The target is D-fructose-6-phosphate amidotransferase from Pseudomonadota, possibly a single domain of it.

Target sequence: MAAYVIAEVNVTEPKSYEEYRKLVPATLEKHGGRFLVRGGAVETKEGGWAPARIVVLEFSSMAQARNWYHSPEYQQALAIRLKTADSKVIFVEGA

Starting minibinder sequence: DLIRLYNQFENAYDRIVDSGDPERSREILDEMEAQMGEFIKGQRNAAELLRRGRALMARMRRAVAEGDFDRMRELDLELFELLQ

Modelled complex:
Amino acid sequence: MAAYVIAEVNVTEPKSYEEYRKLVPATLEKHGGRFLVRGGAVETKEGGWAPARIVVLEFSSMAQARNWYHSPEYQQALAIRLKTADSKVIFVEGA
Amino acid sequence: DLIRLYNQFENAYDRIVDSGDPERSREILDEMEAQMGEFIKGQRNAAELLRRGRALMARMRRAVAEGDFDRMRELDLELFELLQ
Repeated sequence: MAAYVIAEVNVTEPKSYEEYRKLVPATLEKHGGRFLVRGGAVETKEGGWAPARIVVLEFSSMAQARNWYHSPEYQQALAIRLKTADSKVIFVEGA
Repeated sequence: DLIRLYNQFENAYDRIVDSGDPERSREILDEMEAQMGEFIKGQRNAAELLRRGRALMARMRRAVAEGDFDRMRELDLELFELLQ
């Protein structure tokens, strides 16, 4: 079953966050991840949930998503994101 | 606020890169310029900021039309620096 990484991201330190943006694509390519949603327009329908930015990644399995997340190359990028954005990230198994 | 504008423009950049459609890109660039205008409204020196901001937007439109997305991103960040 596919796996999805769903993230809400609000950049708080724009200049430094740019470094994160440059590192991420190579980490996804290496681990077979792909963007399904990357900053697409958001329309709030219910509950007042109005995220600034939504990202959805797809991997072939939860194991592949975990391998990506815990990889040295992604962990390097993650250290930057944690300092430069407020984020909420979950992994969700597909149907 | 300026951080909110940055997040909106980051999203717009990704939408333009992902779209591959000149008409959609034009619509997104129009949205960006409107958002810039709303941010500038009420600022000290609003007329000067708008004139310079519109000049940067015109350069972004040309970069997008040429497929030079690196140039577009540079101009986007220059606009952010202008509005600080």

No experimental measurements are used here; all structures and binding effects are computational predictions.

The first trial makes the swap R73D in binder helix 4, and the variant is predicted to bind far more loosely than the starting design. R73 forms a salt bridge with target E18, though it also lies near the like-charged target R21. Aspartate gives up that bridge and would bring a negative charge toward E18. Repulsion is plausible, but the variant has no reliable pose to confirm it. The starting design remains the parent sequence, the best so far on which each trial builds.

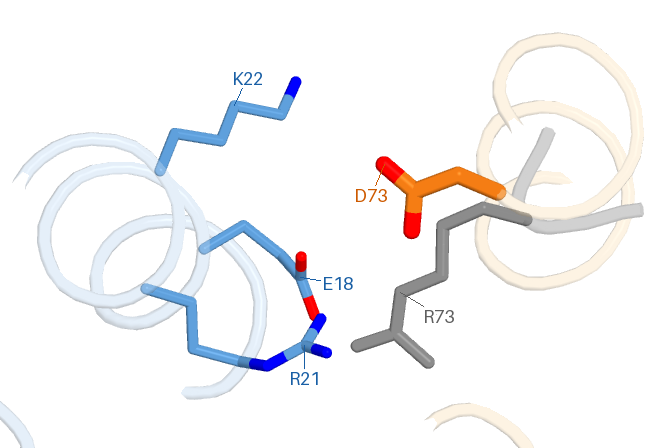
R73D near target E18, R21 and K22, with the old side chain gray, the new one orange and target residues blue. These views use one predicted model apiece and draw its polar contacts as dashes; some don't hold up in repeat predictions, and the text doesn't count them.

Swapping in Y6I, in binder helix 1, has a beneficial predicted effect on affinity. Tyrosine rests against target V11 and P14 and hydrogen-bonds to target E18; isoleucine keeps only the nonpolar contacts. Binder N7 gains packing against target N10 and A52, while binder I3 and F80 leave target P14 and binder L77 leaves E18. The smaller side chain may let helix 1 seat better. Y6I joins the parent sequence.

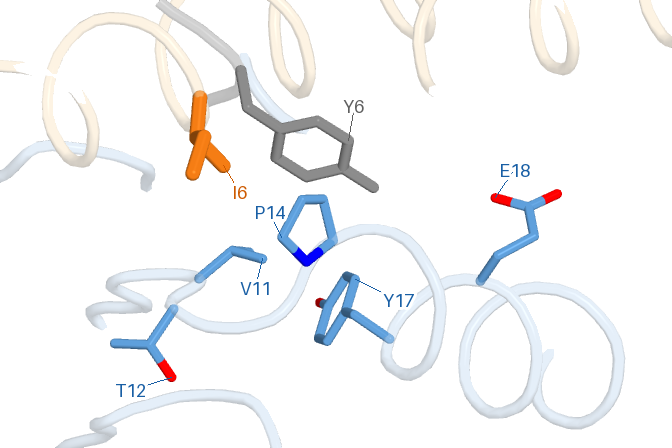
Y6I with target V11, T12, P14, Y17 and E18.

For the E10L variant, also in helix 1, computed affinity improves. The glutamate forms a salt bridge with target R21 but sits close to the acidic target E18. Leucine preserves packing against target Y17, R21 and R53, although its contact with V11 goes and binder Y13 leaves R21. Removing a partly unfavorable charge from a packed position seems worth more than the bridge. E10L is carried forward.

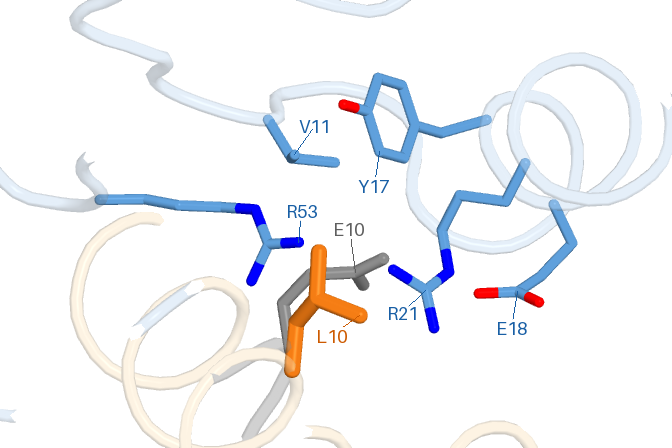
E10L with target V11, Y17, E18, R21 and R53.

L77F, in helix 4, reduces predicted binding relative to the parent sequence. Leucine touches target P14, and phenylalanine extends that contact to K15 and E18. However, binder I6 loses target V11, and binder L10 trades target Y17 and R21 for V11. The ring may gain its local contacts by disturbing helix 1. L77 stays.

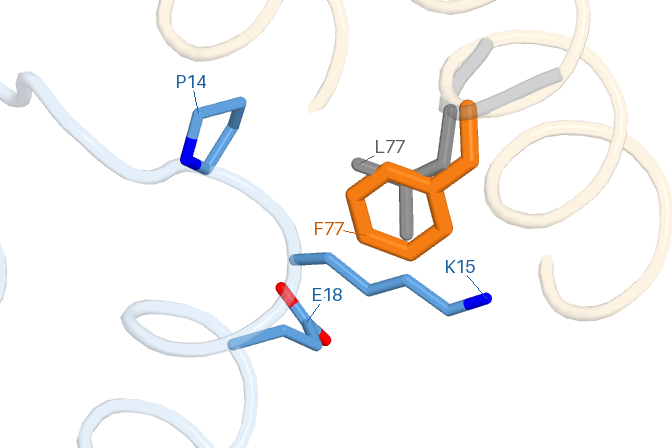
L77F with target P14, K15 and E18.

The sequence containing I40A, in helix 2, is predicted to bind about as tightly as the parent sequence. Neither side chain makes lasting contact with the target, which fits the neutral result. Binder F80 picks up target P14 without evident benefit, and the swap is not kept.

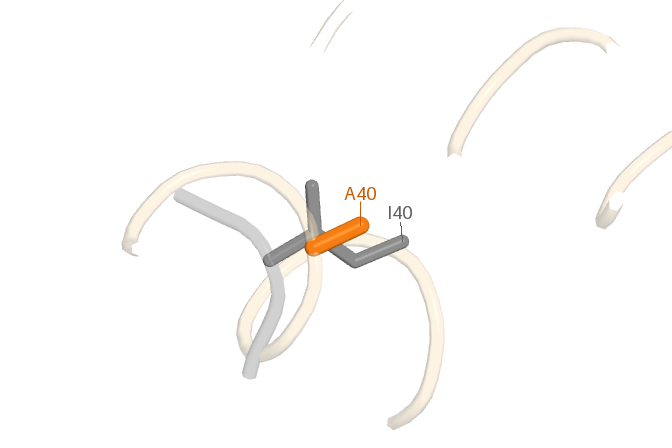
I40A, with no target residue near enough to be drawn.

The expected effect of N11Y, in helix 1, is strongly detrimental. Asparagine lies against target G39 and R53 and hydrogen-bonds to R53 and the backbone of target A52. Tyrosine instead lies along the target's G39, G40 and A41 loop and makes neither bond. Binder N7 also loses its hydrogen bond to target N10, and binder D14 its salt bridge to R53. New contacts from binder I3, R4 and N7 do not compensate, suggesting that this spot needs a compact polar side chain. N11 stays.

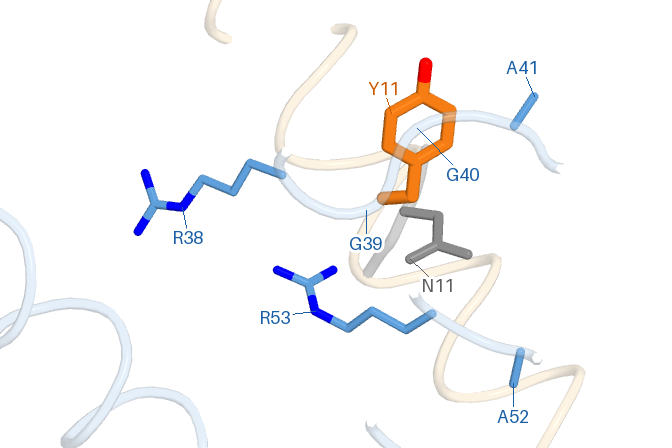
N11Y with target R38, G39, G40, A41, A52 and R53.

With L77Q, predicted affinity declines. Glutamine exchanges leucine's nonpolar contact with target P14 for a hydrogen bond to the backbone of target K15. Binder I6 again loses target V11, and binder L10 shifts from target Y17 and R53 to V11. Since phenylalanine also unsettles these residues, leucine's size and shape may matter as much as its hydrophobicity. The parent sequence is unchanged.

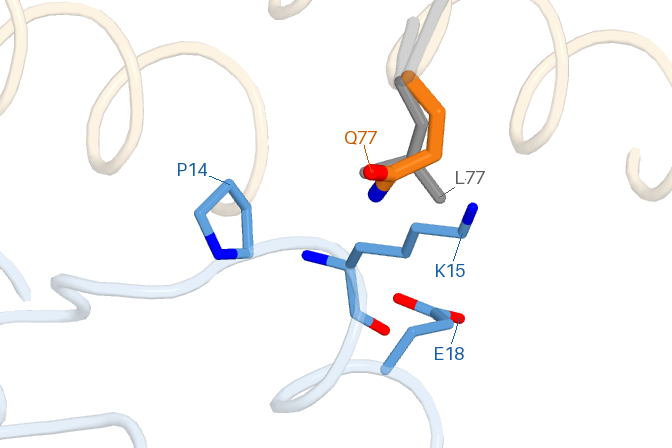
L77Q with target P14, K15 and E18.

Combining I3Y/I6M/N7D/D14Q in helix 1 leaves modelled binding far below that of the parent sequence. In the parent, binder I3 touches target T12, I6 covers target V11 and P14, N7 hydrogen-bonds to target N10 and the V11 backbone, and D14 forms salt bridges with target R21, R38 and R53. D7 lacks the amide hydrogen-bond donor and Q14 lacks the charge, so either could hurt. The variant cannot be placed with confidence, and no single swap can be blamed. None is kept.

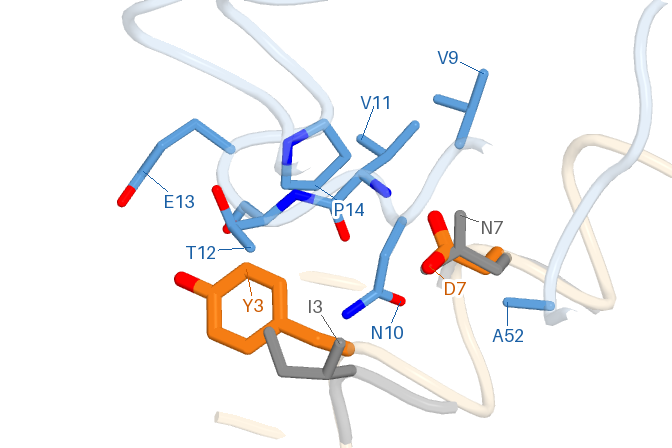
N7D and I3Y, with the variant overlaid on the earlier design's pose, beside target V9, N10, V11, T12, E13, P14 and A52.

The sequence containing I6Y/L10Y/R15A/D18E, all in helix 1, is expected to bind much more loosely. Binder Y6 still touches target V11 and P14, Y10 adds V11 to leucine's contacts, and E18 keeps the salt bridge to target R38, while A15 loses arginine's contact with target G40. So much survives that the contacts do not explain the size of the drop. Reversing the helpful Y6I may contribute. The set is discarded.

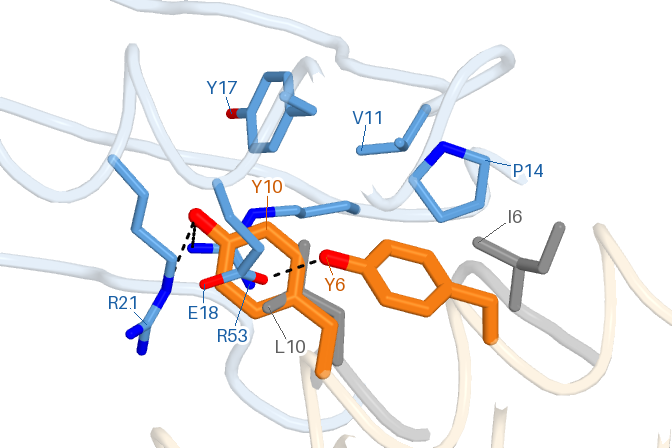
L10Y and I6Y with target V11, P14, Y17, E18, R21 and R53.

For I6V, essentially no effect on affinity is expected. Valine reaches target V11 and P14 just as isoleucine does, and binder F80 gains contact with P14. A small branched side chain appears sufficient here. The parent sequence keeps I6.

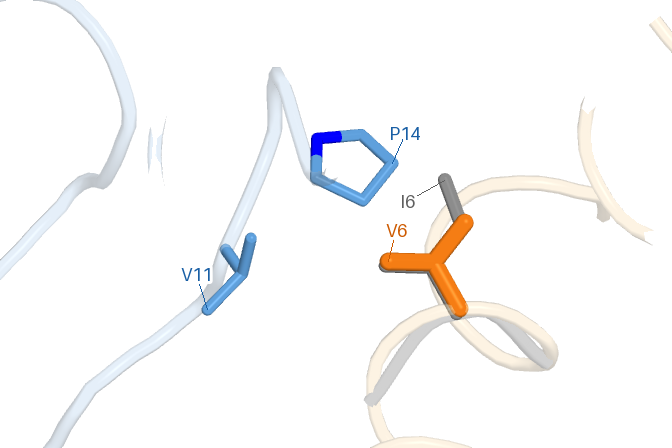
I6V with target V11 and P14.

For the D14N variant, computed affinity falls sharply. Aspartate pairs with target R21, R38 and R53. Asparagine is nearly the same size and still touches R38, but offers only a hydrogen bond to R53 in place of the salt bridges, and binder L10 loses R21. This single swap points to the negative charge as what the arginine cluster favors. D14 stays.

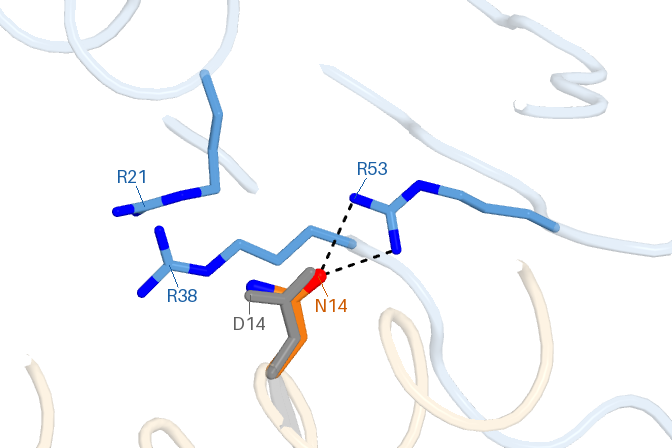
D14N with target R21, R38 and R53.

R15Q/E23A/M60I/R73M improves predicted binding over the parent sequence. Binder Q15 replaces arginine's packing on target G40 with a hydrogen bond to the G39 backbone. Binder M73 stays against target E18, shedding both the salt bridge and the like-charge approach to target R21. A23 in helix 2 and I60 in helix 3, like the residues they replace, have no persistent target contact.

Elsewhere, binder Y13 gains R21, F80 gains target P14, I6 loses target V11, and L10 moves from target Y17 and R21 to V11. Similar shifts accompany both unfavorable L77 swaps, so they cannot by themselves explain those losses. Less positive charge near the target's arginines may help, but no swap is isolated. The salt bridge at binder position 73 is dispensable in this combination, and all four swaps enter the parent sequence.

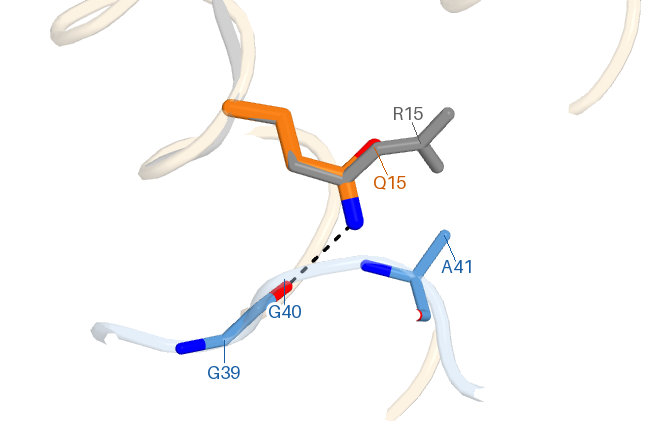
R15Q with target G39, G40 and A41.

The sequence containing L10M/D14N/D18W/F80L is predicted to bind far more loosely. Binder M10 touches target Y17 instead of V11, and L80 keeps target P14. N14 again loses its salt bridges, and W18 exchanges the bridge to target R38 for contact with target F35. D14N is costly alone and probably contributes, but the others cannot be judged separately. None is carried forward.

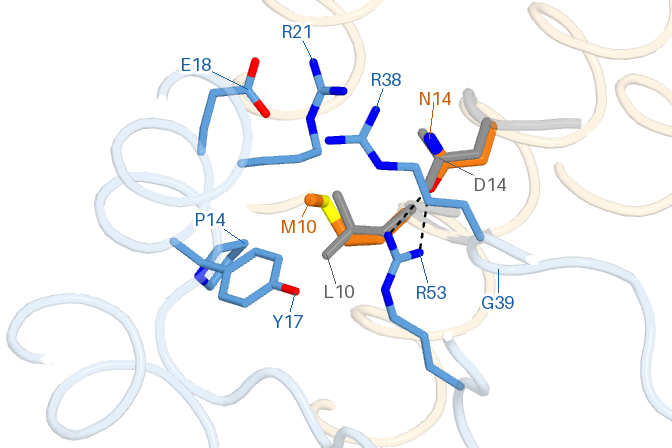
D14N and L10M with target P14, Y17, E18, R21, R38, G39 and R53.

The computed effect of D14T on affinity is detrimental. Threonine still rests against target R38 but forms no salt bridges, which again suggests that a neutral side chain serves this basic patch poorly. D14 is retained.

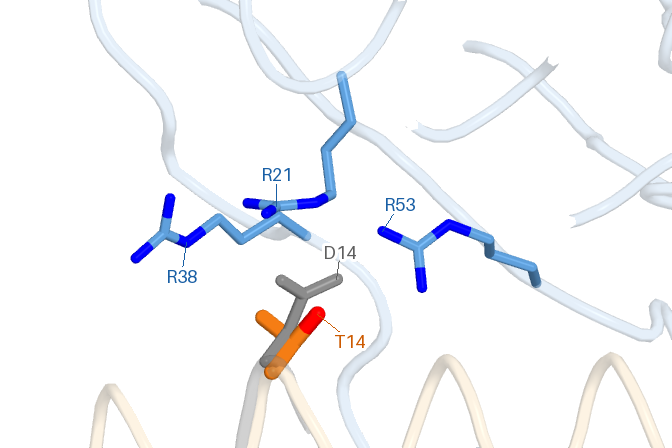
D14T with target R21, R38 and R53.

With D14E, modelled affinity declines. Glutamate keeps the charge and the bridges to target R38 and R53 but misses R21, while binder Q15 gains contact with target G40. Charge alone seems insufficient: the shorter aspartate apparently places its carboxylate where the whole cluster can reach it. D14 stays.

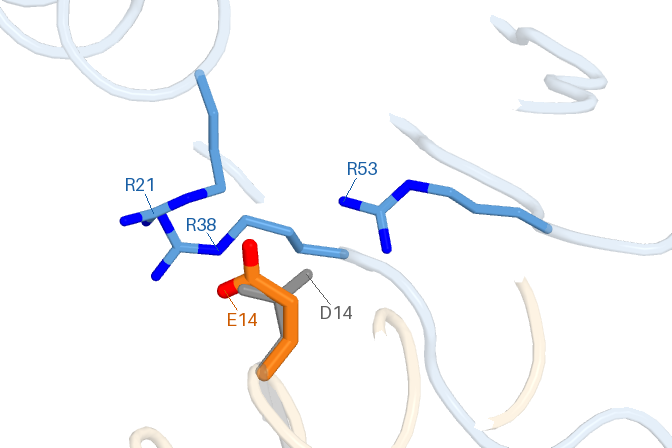
D14E with target R21, R38 and R53.

Q15N weakens predicted binding relative to the parent sequence. Both amides hydrogen-bond to the backbone of target G39, so the contacts offer no explanation. Glutamine's longer reach or greater helix propensity may matter. Q15 stays.

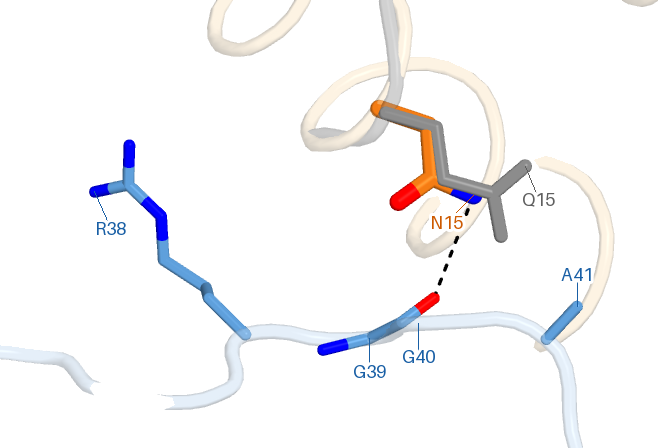
Q15N with target R38, G39, G40 and A41.

The sequence containing I6L/L10E/Y13W/L77Q is expected to bind much more loosely. Binder L6 keeps target P14, but W13 loses tyrosine's contact with target R21, and Q77 loses leucine's with target P14 and K15. Binder E10 gives up target V11 and restores both the R21 salt bridge and the nearness to target E18. Earlier single swaps favor leucine at both 10 and 77, so those changes are likely contributors. The set is not kept.

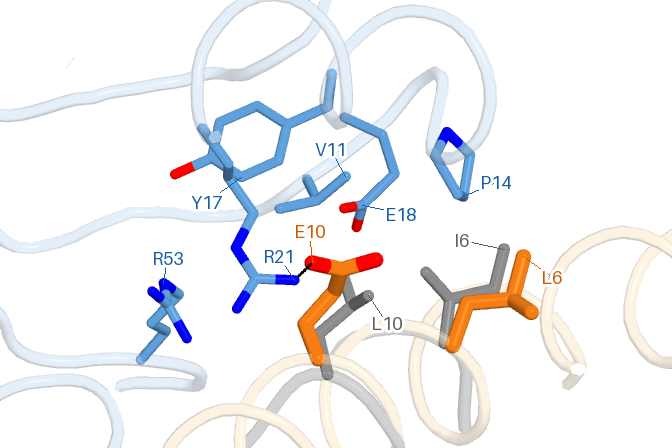
L10E and I6L with target V11, P14, Y17, E18, R21 and R53.

The best design overall carries Y6I/E10L/R15Q/E23A/M60I/R73M. It is predicted to bind far better than the starting design, with a confidently modelled interface.

Final sequence: DLIRLINQFLNAYDQIVDSGDPARSREILDEMEAQMGEFIKGQRNAAELLRRGRALMARIRRAVAEGDFDRMMELDLELFELLQ

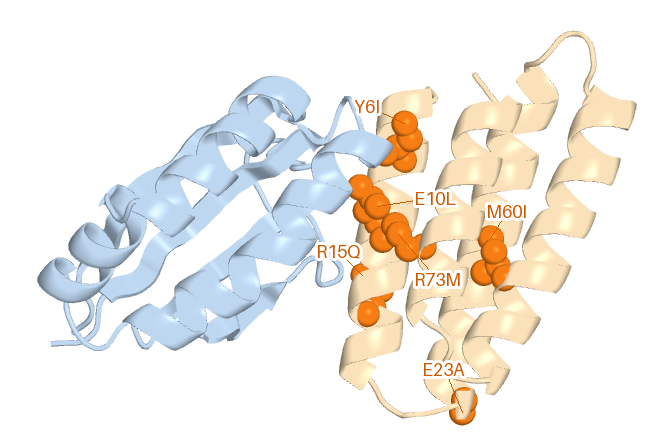
The final complex, with the target pale blue, the binder pale orange and side chains that differ from the start as orange spheres.

The predictions favor an interface carried by polar residues on binder helix 1. Position 14 wants aspartate facing target R21, R38 and R53; asparagine, threonine and even glutamate do worse. N11 supplies compact hydrogen bonding to target A52 and R53, and glutamine suits position 15 better than asparagine beside target G39. Binder N7, bonded to target N10 and V11, and binder D18, paired with target R38, look worth preserving, though neither is tested alone.

Around this polar center, the predictions favor modest aliphatic side chains: isoleucine or valine at binder position 6 near target P14, leucine at 10 near target V11, and leucine at 77 against target P14 and K15. Methionine at 73 is compatible with target E18, though its own contribution is unknown. They disfavor aspartate at 73, glutamate at 10, glutamine at 77, and aromatic rings at 6, 11 or 77, even where a ring reaches more of the target.